Editing an antibody Fv against a putative amidohydrolase

Target, a putative amidohydrolase (omega amidase) from Bacillota: MDKIKVAAVQMPTVADKMENVRAVKDYLDKLKDYKPDFVVLPEMFCCPYQTSNFPVYAEKDGGPVWTQLSEYARQYGIYLIGGSVPEKDDQGSVYNTSYIFDRQGKQTGKHRKVHLFDIDIIGGQNF

Starting Fv, numbered sequentially along each chain: VH: EVQLQQSGAEIVRSGASVKLSCAASGFTLKKYFVHWVKQRPEQGLEWIGWIYPRSGNAAYAPKFQGKATMTADTSSNTAYLQLSRLTSEDTAVYFCNGDSVKGSQPHVEYWGQGTTLTVSS VL: DVLMTQTPLSLPVSLGDQASISCRSSQSLLDALGINYLEWYLQKPGQSPKLLIYKASNRASGVPDRFSGSGSGTDFTLKISRVEAEDLGVYYCFQTLHMPYTFGGGTKLEIK

Computed backbone of the complex, before any changes:
Amino acid sequence: MDKIKVAAVQMPTVADKMENVRAVKDYLDKLKDYKPDFVVLPEMFCCPYQTSNFPVYAEKDGGPVWTQLSEYARQYGIYLIGGSVPEKDDQGSVYNTSYIFDRQGKQTGKHRKVHLFDIDIIGGQNF
Amino acid sequence: EVQLQQSGAEIVRSGASVKLSCAASGFTLKKYFVHWVKQRPEQGLEWIGWIYPRSGNAAYAPKFQGKATMTADTSSNTAYLQLSRLTSEDTAVYFCNGDSVKGSQPHVEYWGQGTTLTVSS
Amino acid sequence: DVLMTQTPLSLPVSLGDQASISCRSSQSLLDALGINYLEWYLQKPGQSPKLLIYKASNRASGVPDRFSGSGSGTDFTLKISRVEAEDLGVYYCFQTLHMPYTFGGGTKLEIK
Repeated sequence: MDKIKVAAVQMPTVADKMENVRAVKDYLDKLKDYKPDFVVLPEMFCCPYQTSNFPVYAEKDGGPVWTQLSEYARQYGIYLIGGSVPEKDDQGSVYNTSYIFDRQGKQTGKHRKVHLFDIDIIGGQNF
Repeated sequence: EVQLQQSGAEIVRSGASVKLSCAASGFTLKKYFVHWVKQRPEQGLEWIGWIYPRSGNAAYAPKFQGKATMTADTSSNTAYLQLSRLTSEDTAVYFCNGDSVKGSQPHVEYWGQGTTLTVSS
Repeated sequence: DVLMTQTPLSLPVSLGDQASISCRSSQSLLDALGINYLEWYLQKPGQSPKLLIYKASNRASGVPDRFSGSGSGTDFTLKISRVEAEDLGVYYCFQTLHMPYTFGGGTKLEIK
């Protein structure tokens, strides 16, 4: 039975979404000598964890955050569990979404939390 | 209906550069990784690299670093392979391949028909 | 680079024969999840390669069940249970675990 090496990243979150995404690279570089099979990012790693931020930071499936996570998985040859990110659909609903990428950067998993945020343009968030 | 259409055959002088194209129809190229593959006459296949058209990011086999430059234009649904400082060793057929960014089953990929490049002295 | 060695280089057959093509890699193509990153392609004269098998043993869509792939780690085999005229051409194995991705040298399946 082969061992599977897992690394869980703990990282602080700043207000700039893409700065958070770029910071992941620094952690992946530090992990090179460990040679993990899987790397796991934190929940909502790319935005401050306040529900009022989720609609502002949300992206459609395949957006910039998805793209950079896919490229990290490919570049580092790892299975990447992308923690979670805010995702929006075509109807404006926002989800807490985890994307899973294989070593080739292909998405092999996607999980939305059961509890969805309903976002009105005028209203606010609901729980 | 779904295809990758590659540009026509090229005859180019040694030392020059060439840019080959690979246009997708019937599907959206930015949902695919694009691979490029070289086949020299009476020889096997060589993987050049892949590009993700949505970001423009690419990875190259070490042999093709500095020789090949892959780009993509998602608005025209077209990927490109530029080859520089051509020599007779670049005479080959070049294929593009579209490989879905989603790892679903069954596996989905498409091949272009190939472009023949001839490098003359 | 991972070296992919195919044998034989040329495989003369009669129609209806079984054919067996070997591919050996210089490094394991088996990952920690038990997935083998090995593909088989057929290239007919004047055509682009066509995917036959992915992940060592899964037939691609539209590929007849007379094609089967087997093996794991460093040793892989493609079998054709009954060769037909449309099966003639050059067969390549291809690994996609280790960068750069590499092809085998090819096996030409041809009529005796």

All structures and changes in binding described here were predicted by computation, and none was confirmed by measurement.

1. In the variant with heavy p.Tyr52His and p.Arg54Gly, predicted recognition of the target was about equal to that of the start, which remained the working design. In CDR-H2, Tyr52 had rested against target Trp66 and Thr67, whereas the smaller histidine kept only Thr67. Glycine gave up Arg54's packing and hydrogen bond at the target's Gly62 backbone. Those contacts were apparently dispensable, unless the edits offset each other.

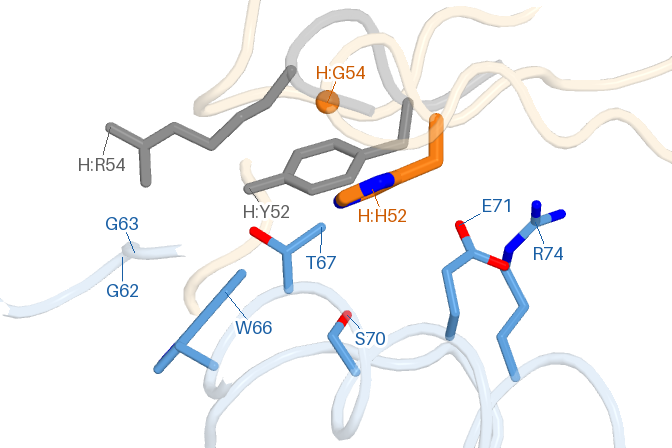
Heavy p.Tyr52His and p.Arg54Gly, with old side chains gray, new ones orange, and target residues including Gly62, Trp66 and Thr67 blue. Throughout, dashed lines are the polar contacts of just the one model drawn; the description keeps to bonds found in a majority of the models.

2. Once heavy p.Val101Tyr and light p.Tyr37Trp were made, the predicted interaction was severely undermined. Val101 in CDR-H3 had touched target Trp66 and paired backbones with target Gln107, while Tyr37 in CDR-L1 had hydrogen-bonded to target Tyr79. The variant could not be placed reliably on the target. Both replacements were larger, so crowding was plausible at either site.

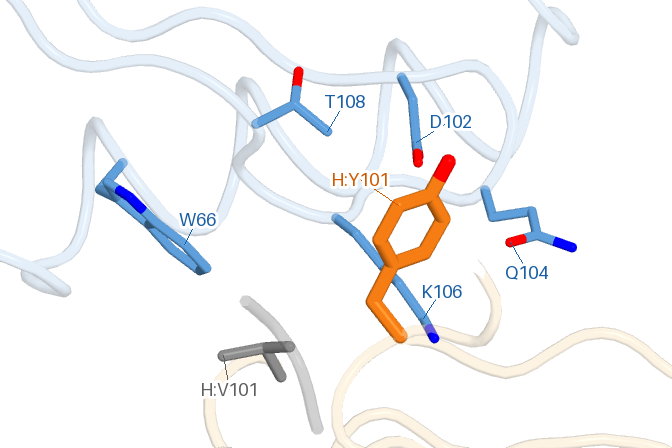
Heavy p.Val101Tyr, overlaid on the earlier pose near target Trp66, Lys106 and Thr108.

3. The expected effect of light p.Asp31Asn on affinity was strongly detrimental. This CDR-L1 aspartate had formed a hydrogen bond with target Tyr79 and a salt bridge with target Arg103. Asparagine has a similar shape but no charge, which suggested that the carboxylate mattered, although the modelled complex was too uncertain to show how.

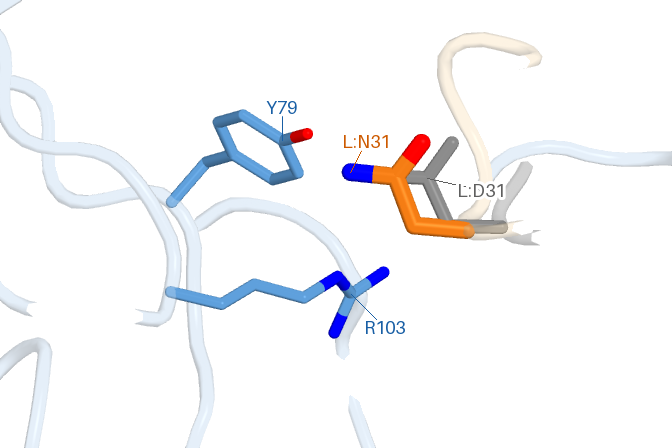
Light p.Asp31Asn, overlaid on the earlier pose beside target Tyr79 and Arg103.

4. In the heavy p.Ser100Glu variant, predicted recognition was far poorer than in the working design. Ser100 in CDR-H3 had only grazed target Lys106, and no dependable binding arrangement emerged with glutamate. The contacts did not explain so large a loss.

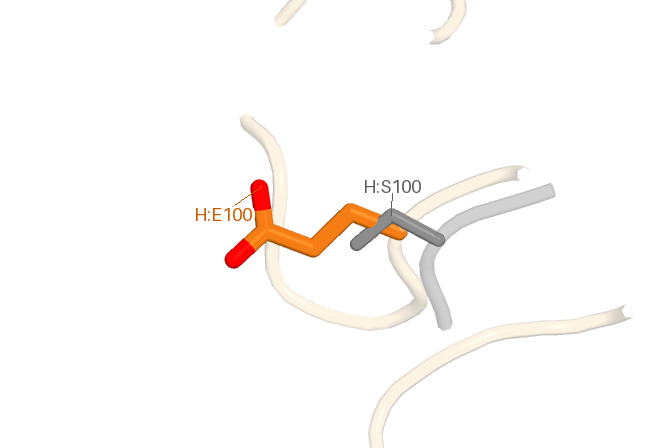
Heavy p.Ser100Glu, with no target residue close enough to be drawn.

5. Once heavy p.Gly103Pro and light p.Tyr37Pro were made, the computed interaction was greatly weakened, and its geometry became uncertain. Gly103 in CDR-H3 had shared a backbone hydrogen bond with target Gln107, and light Tyr37 had contacted target Tyr79 and Gln104. Proline restricts the backbone and lacks an amide hydrogen, so it may have distorted either loop.

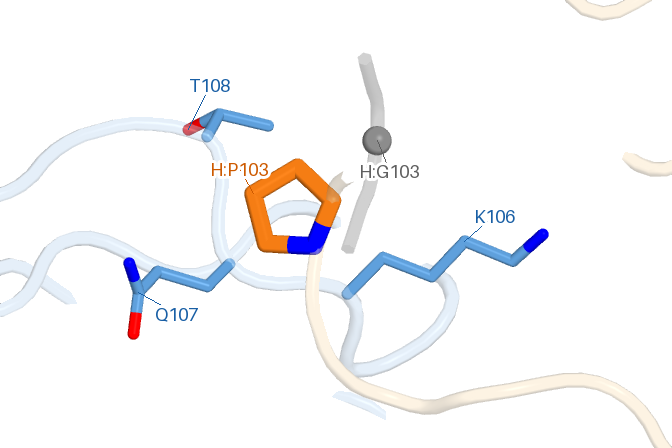
Heavy p.Gly103Pro beside target Lys106, Gln107 and Thr108.

6. The expected effect of heavy p.Val101Thr with p.Gly103Ala on affinity was beneficial, and this variant became the working design. Both positions kept their backbone hydrogen bonds to Gln107, in a target strand. Threonine lost valine's contact with target Trp66, while alanine added packing against target Thr108. Its methyl group may have filled a small gap, but the edits were not tested separately.

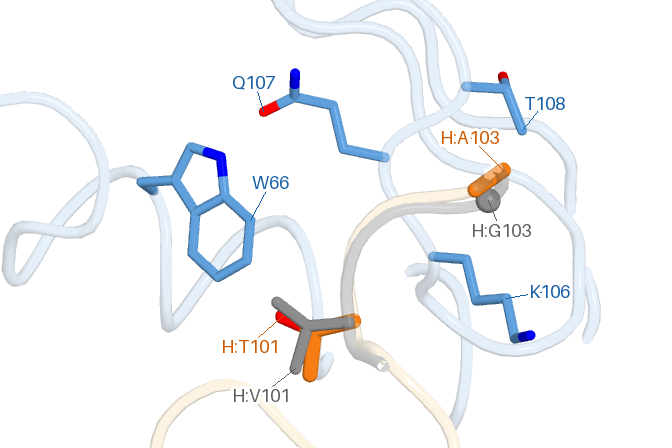
Heavy p.Val101Thr and p.Gly103Ala with target Trp66, Gln107 and Thr108.

7. In the light p.Asp31Trp variant, modelled recognition was much poorer than in the working design. A bulky, neutral ring replaced the small acid that had engaged target Tyr79 and Arg103. No trustworthy placement was found, but together with the asparagine result this suggested a preference for aspartate.

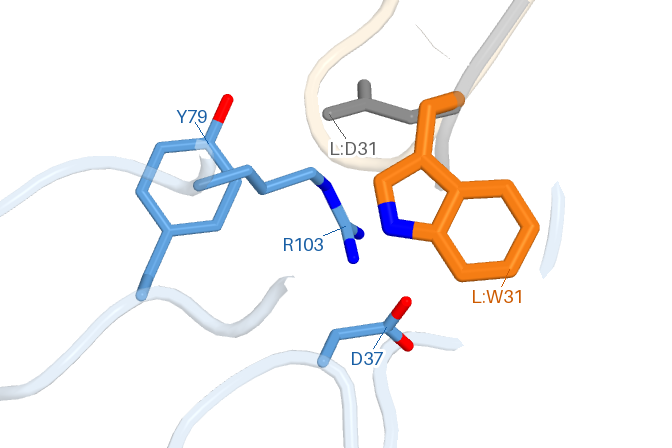
Light p.Asp31Trp, overlaid on the earlier pose near target Asp37, Tyr79 and Arg103.

8. Once light p.Tyr37Arg was made, the predicted interaction was sharply undermined. The hydroxyl that had bonded to target Tyr79 was gone, and the arginine's contacts could not be established. One possible cause was the arrival of a long, positive side chain near the target's own Arg103.

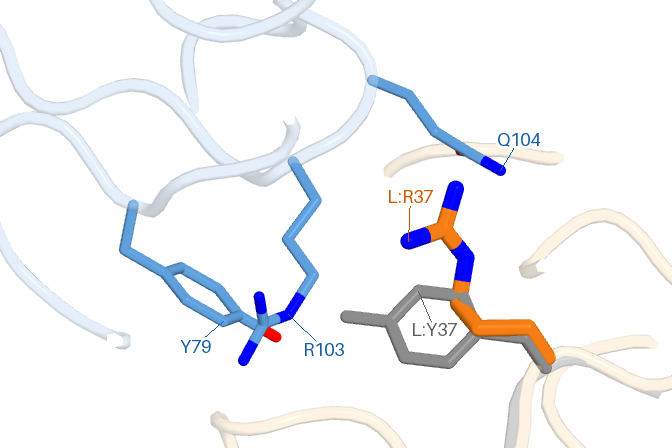
Light p.Tyr37Arg, overlaid on the earlier pose near target Tyr79, Arg103 and Gln104.

9. The expected effect of heavy p.Tyr52His on affinity was beneficial, and the edit joined the working design. Tyrosine had lain against Thr67 and Glu71 in a target helix. Histidine nestled against target Ser70 and Glu71 and hydrogen-bonded to Ser70, while heavy Arg54 gained contact with target Trp66 and heavy Asn57 a backbone hydrogen bond to target Arg74. A compact polar ring seemed to fit this helix better. Variant 1 had included the same edit without benefit, perhaps because it lacked heavy Arg54 or had the original CDR-H3.

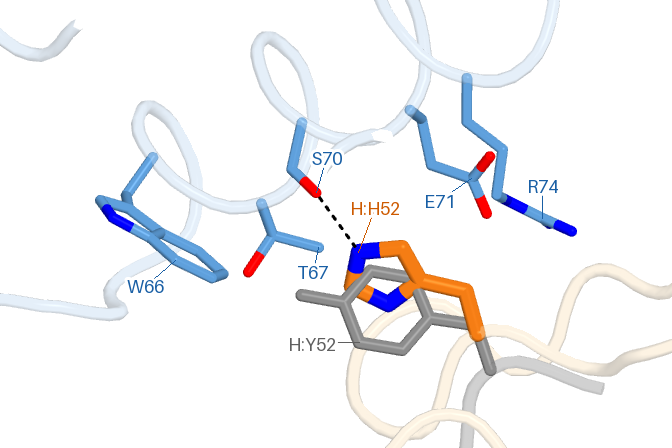
Heavy p.Tyr52His beside target Thr67, Ser70 and Glu71.

10. In the variant with heavy p.Phe33Tyr and p.Ser55Lys, predicted recognition was far poorer than in the working design. Phe33 in CDR-H1 had covered target Arg74, Gly105 and Lys106. Of these, tyrosine kept only Arg74, and it hydrogen-bonded to target Ser70 and Glu71. Lysine in CDR-H2 traded serine's bond to target Glu71 for contacts with target Thr67 and Gln68, and heavy His52 lost its bond to target Ser70. The new hydrogen bonds apparently did not repay what was displaced.

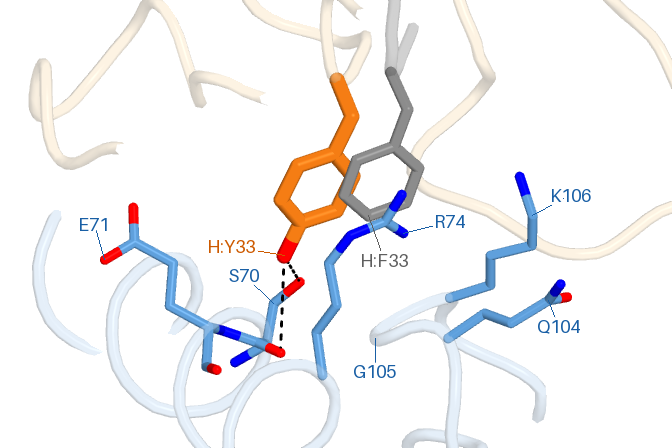
Heavy p.Phe33Tyr among target Ser70, Glu71, Arg74, Gly105 and Lys106.

11. Once heavy p.Phe33Leu and light p.Tyr37Asp were made, the modelled interaction was badly undermined. The edits removed the heavy-chain ring lying against target Arg74, Gly105 and Lys106 and the light-chain hydroxyl bonded to target Tyr79. Without a reliable structure or separate tests, the loss could not be assigned to either.

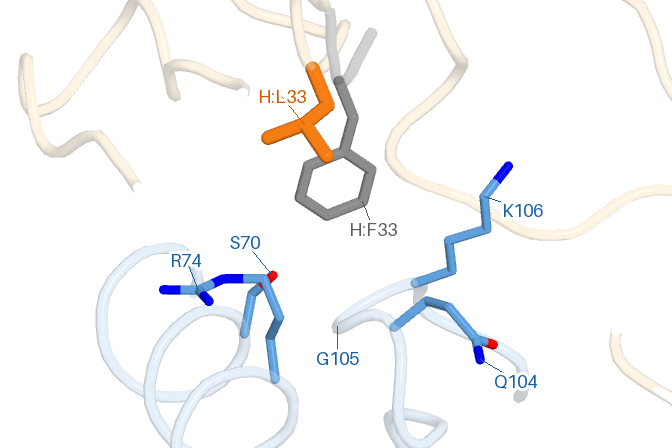
Heavy p.Phe33Leu near target Arg74, Gly105 and Lys106.

12. The expected effect of heavy p.Phe33Tyr with p.Asn57Gln on affinity was strongly detrimental. Tyrosine again left target Gly105 and Lys106 for Ser70 and Glu71, and heavy His52 again lost its hydrogen bond. Glutamine in CDR-H2 exchanged the backbone bond to target Arg74 for contacts with target Gln68 and Glu71. A new salt bridge from heavy Asp99 to target Arg74 did not compensate. The repeated pattern suggested that the added hydroxyl competed with heavy His52, though the tyrosine edit was never tried alone.

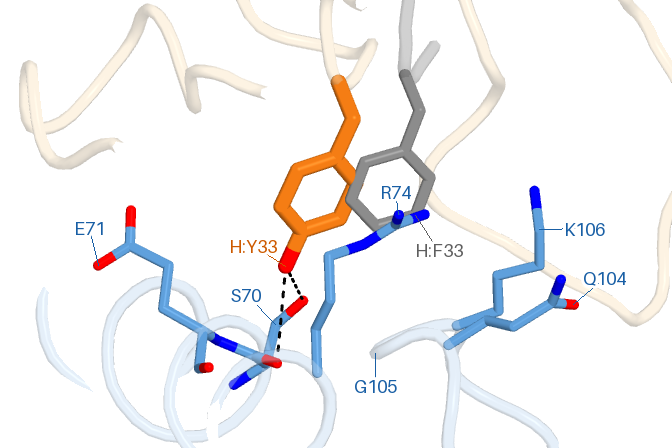
Heavy p.Phe33Tyr with target Ser70, Glu71 and Arg74.

13. In the variant with light p.Asp31Glu and p.Ala32Leu, computed recognition was far poorer than in the working design. Glutamate preserved the bonds to target Tyr79 and Arg103. Next door in CDR-L1, leucine kept alanine's contact with target Asp37 and also reached target Met1 and Ile4. Heavy Ser55 lost its packing against target Glu71, but overall the contacts did not account for the decline.

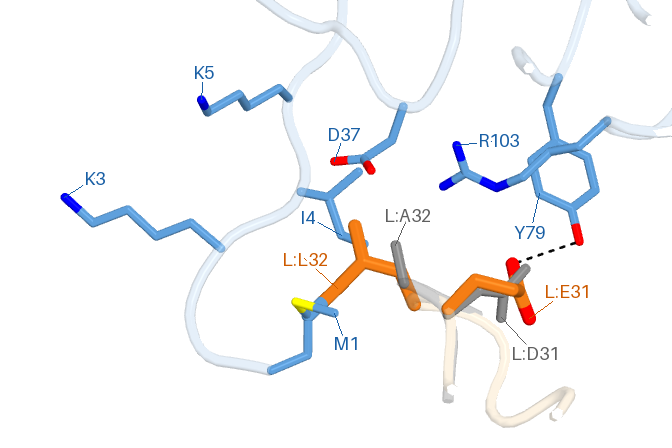
Light p.Asp31Glu and p.Ala32Leu with target Met1, Ile4, Asp37, Tyr79 and Arg103.

14. Once heavy p.Phe33Leu and light p.Tyr101Leu were made, the predicted interaction was greatly weakened. Heavy Leu33 reached target Arg74 but no longer Gly105 or Lys106, and heavy Trp50 lost contact with target Gln104. Light position 101, in CDR-L3, only brushed the target before and after. Losing phenylalanine's broad, flat face was the more visible explanation, although the light tyrosine might have supported the surrounding loops.

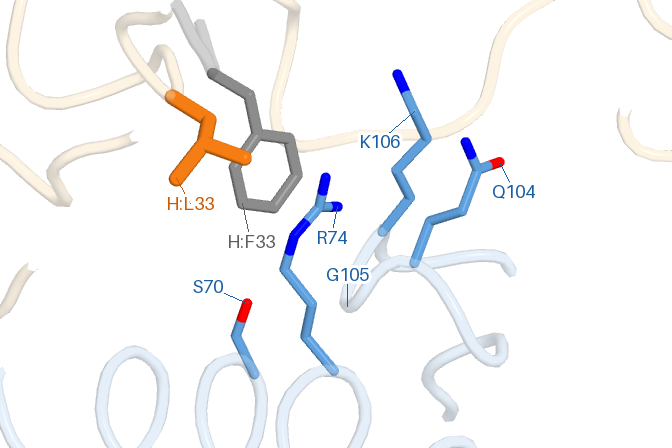
Heavy p.Phe33Leu beside target Arg74, Gln104, Gly105 and Lys106.

15. The expected effect of heavy p.Thr101Val with p.Lys102Tyr on affinity was beneficial, and both edits entered the working design. The restored valine regained target Trp66 while keeping its backbone bond to target Gln107. Tyrosine lay against Gln107 as lysine had, but gave up the salt bridge to target Asp61, and heavy Arg54 lost its bond to target Gly62. Better nonpolar packing may have outweighed these polar losses, though neither edit could be credited alone.

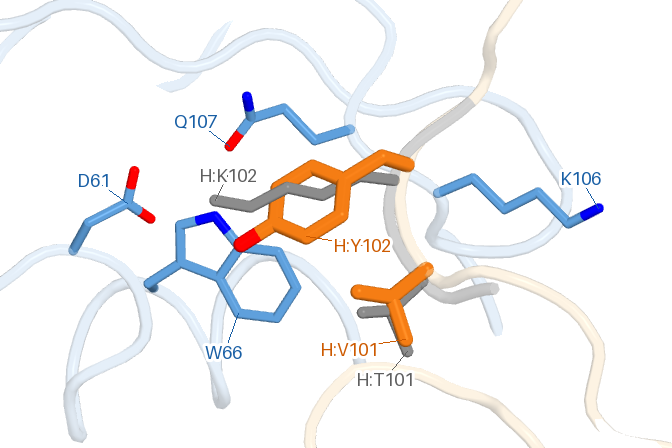
Heavy p.Thr101Val and p.Lys102Tyr with target Asp61, Trp66 and Gln107.

16. In the variant with heavy p.His52Asn and p.Ala103Gly, predicted recognition was poorer than in the working design. Asparagine hydrogen-bonded to target Glu71 but lost histidine's hold on target Ser70. Glycine retained the backbone bond to target Gln107 but had no methyl group to offer target Thr108. Either loss could have contributed.

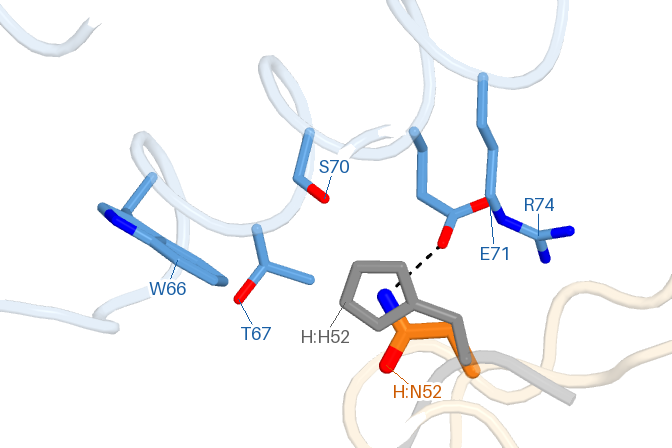
Heavy p.His52Asn near target Thr67, Ser70 and Glu71.

17. Once heavy p.Tyr32His and light p.Tyr37Gly were made, the predicted interaction was roughly preserved, and the working design stayed unchanged. Heavy position 32, in CDR-H1, made no lasting target contact with either side chain. Glycine removed the light-chain tyrosine's bond to target Tyr79, while light Asp31 lost its salt bridge to target Arg103 and gained packing against Tyr79. Neither bond seemed indispensable here, so earlier losses involving light position 37 may have reflected the incoming residues or the accompanying edits.

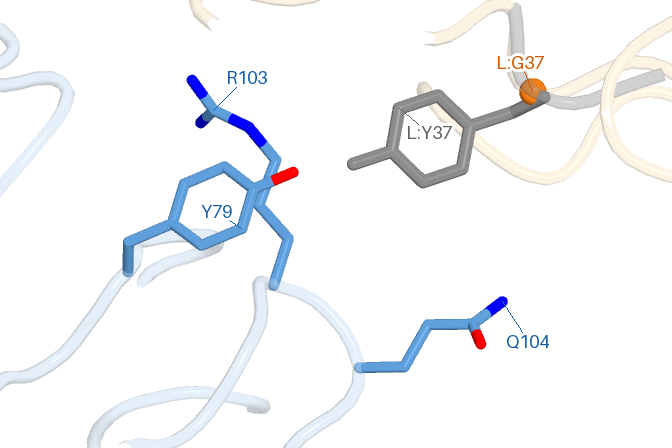
Light p.Tyr37Gly beside target Tyr79, Arg103 and Gln104.

The best design overall was variant 15, which was predicted to bind far better than the start and differed from it by heavy p.Tyr52His, p.Lys102Tyr and p.Gly103Ala.

Final Fv: VH: EVQLQQSGAEIVRSGASVKLSCAASGFTLKKYFVHWVKQRPEQGLEWIGWIHPRSGNAAYAPKFQGKATMTADTSSNTAYLQLSRLTSEDTAVYFCNGDSVYASQPHVEYWGQGTTLTVSS VL: DVLMTQTPLSLPVSLGDQASISCRSSQSLLDALGINYLEWYLQKPGQSPKLLIYKASNRASGVPDRFSGSGSGTDFTLKISRVEAEDLGVYYCFQTLHMPYTFGGGTKLEIK

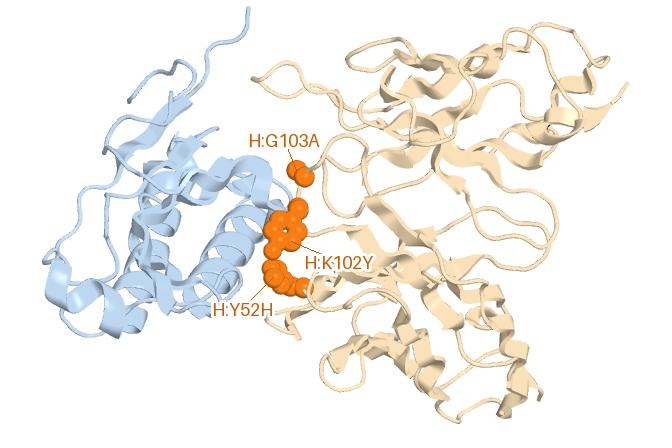
The whole final complex, with the target pale blue, the binder pale orange, and side chains that differ from the start as orange spheres.

Along the target's helix, the predictions favored a compact polar ring at heavy 52 to meet Ser70, with heavy Ser55 and Asn57 bonding to target Glu71 and Arg74. They favored phenylalanine at heavy 33 against target Arg74, Gly105 and Lys106, with heavy Trp50 packing nearby. Along the target's strand, the preferred CDR-H3 paired backbones with Gln107 and offered a small hydrophobic valine at 101, an aromatic tyrosine at 102 and alanine at 103, while heavy Asp99 formed a salt bridge with target Lys106. In the light chain, the favored arrangement had a short acid at 31 facing target Tyr79 and Arg103, Leu33 on the target's hydrophobic Ile4, Phe38 and Tyr79, and Thr96 bonded to target Gln104.

The predictions argued directly against asparagine or tryptophan at light 31, arginine at light 37 and glutamate at heavy 100. From paired edits only, they also disfavored tyrosine or leucine at heavy 33, larger residues at heavy 101 or light 31 and 32, and proline at heavy 103 or light 37. Added contacts alone were a poor guide to predicted affinity, particularly when existing ones were displaced.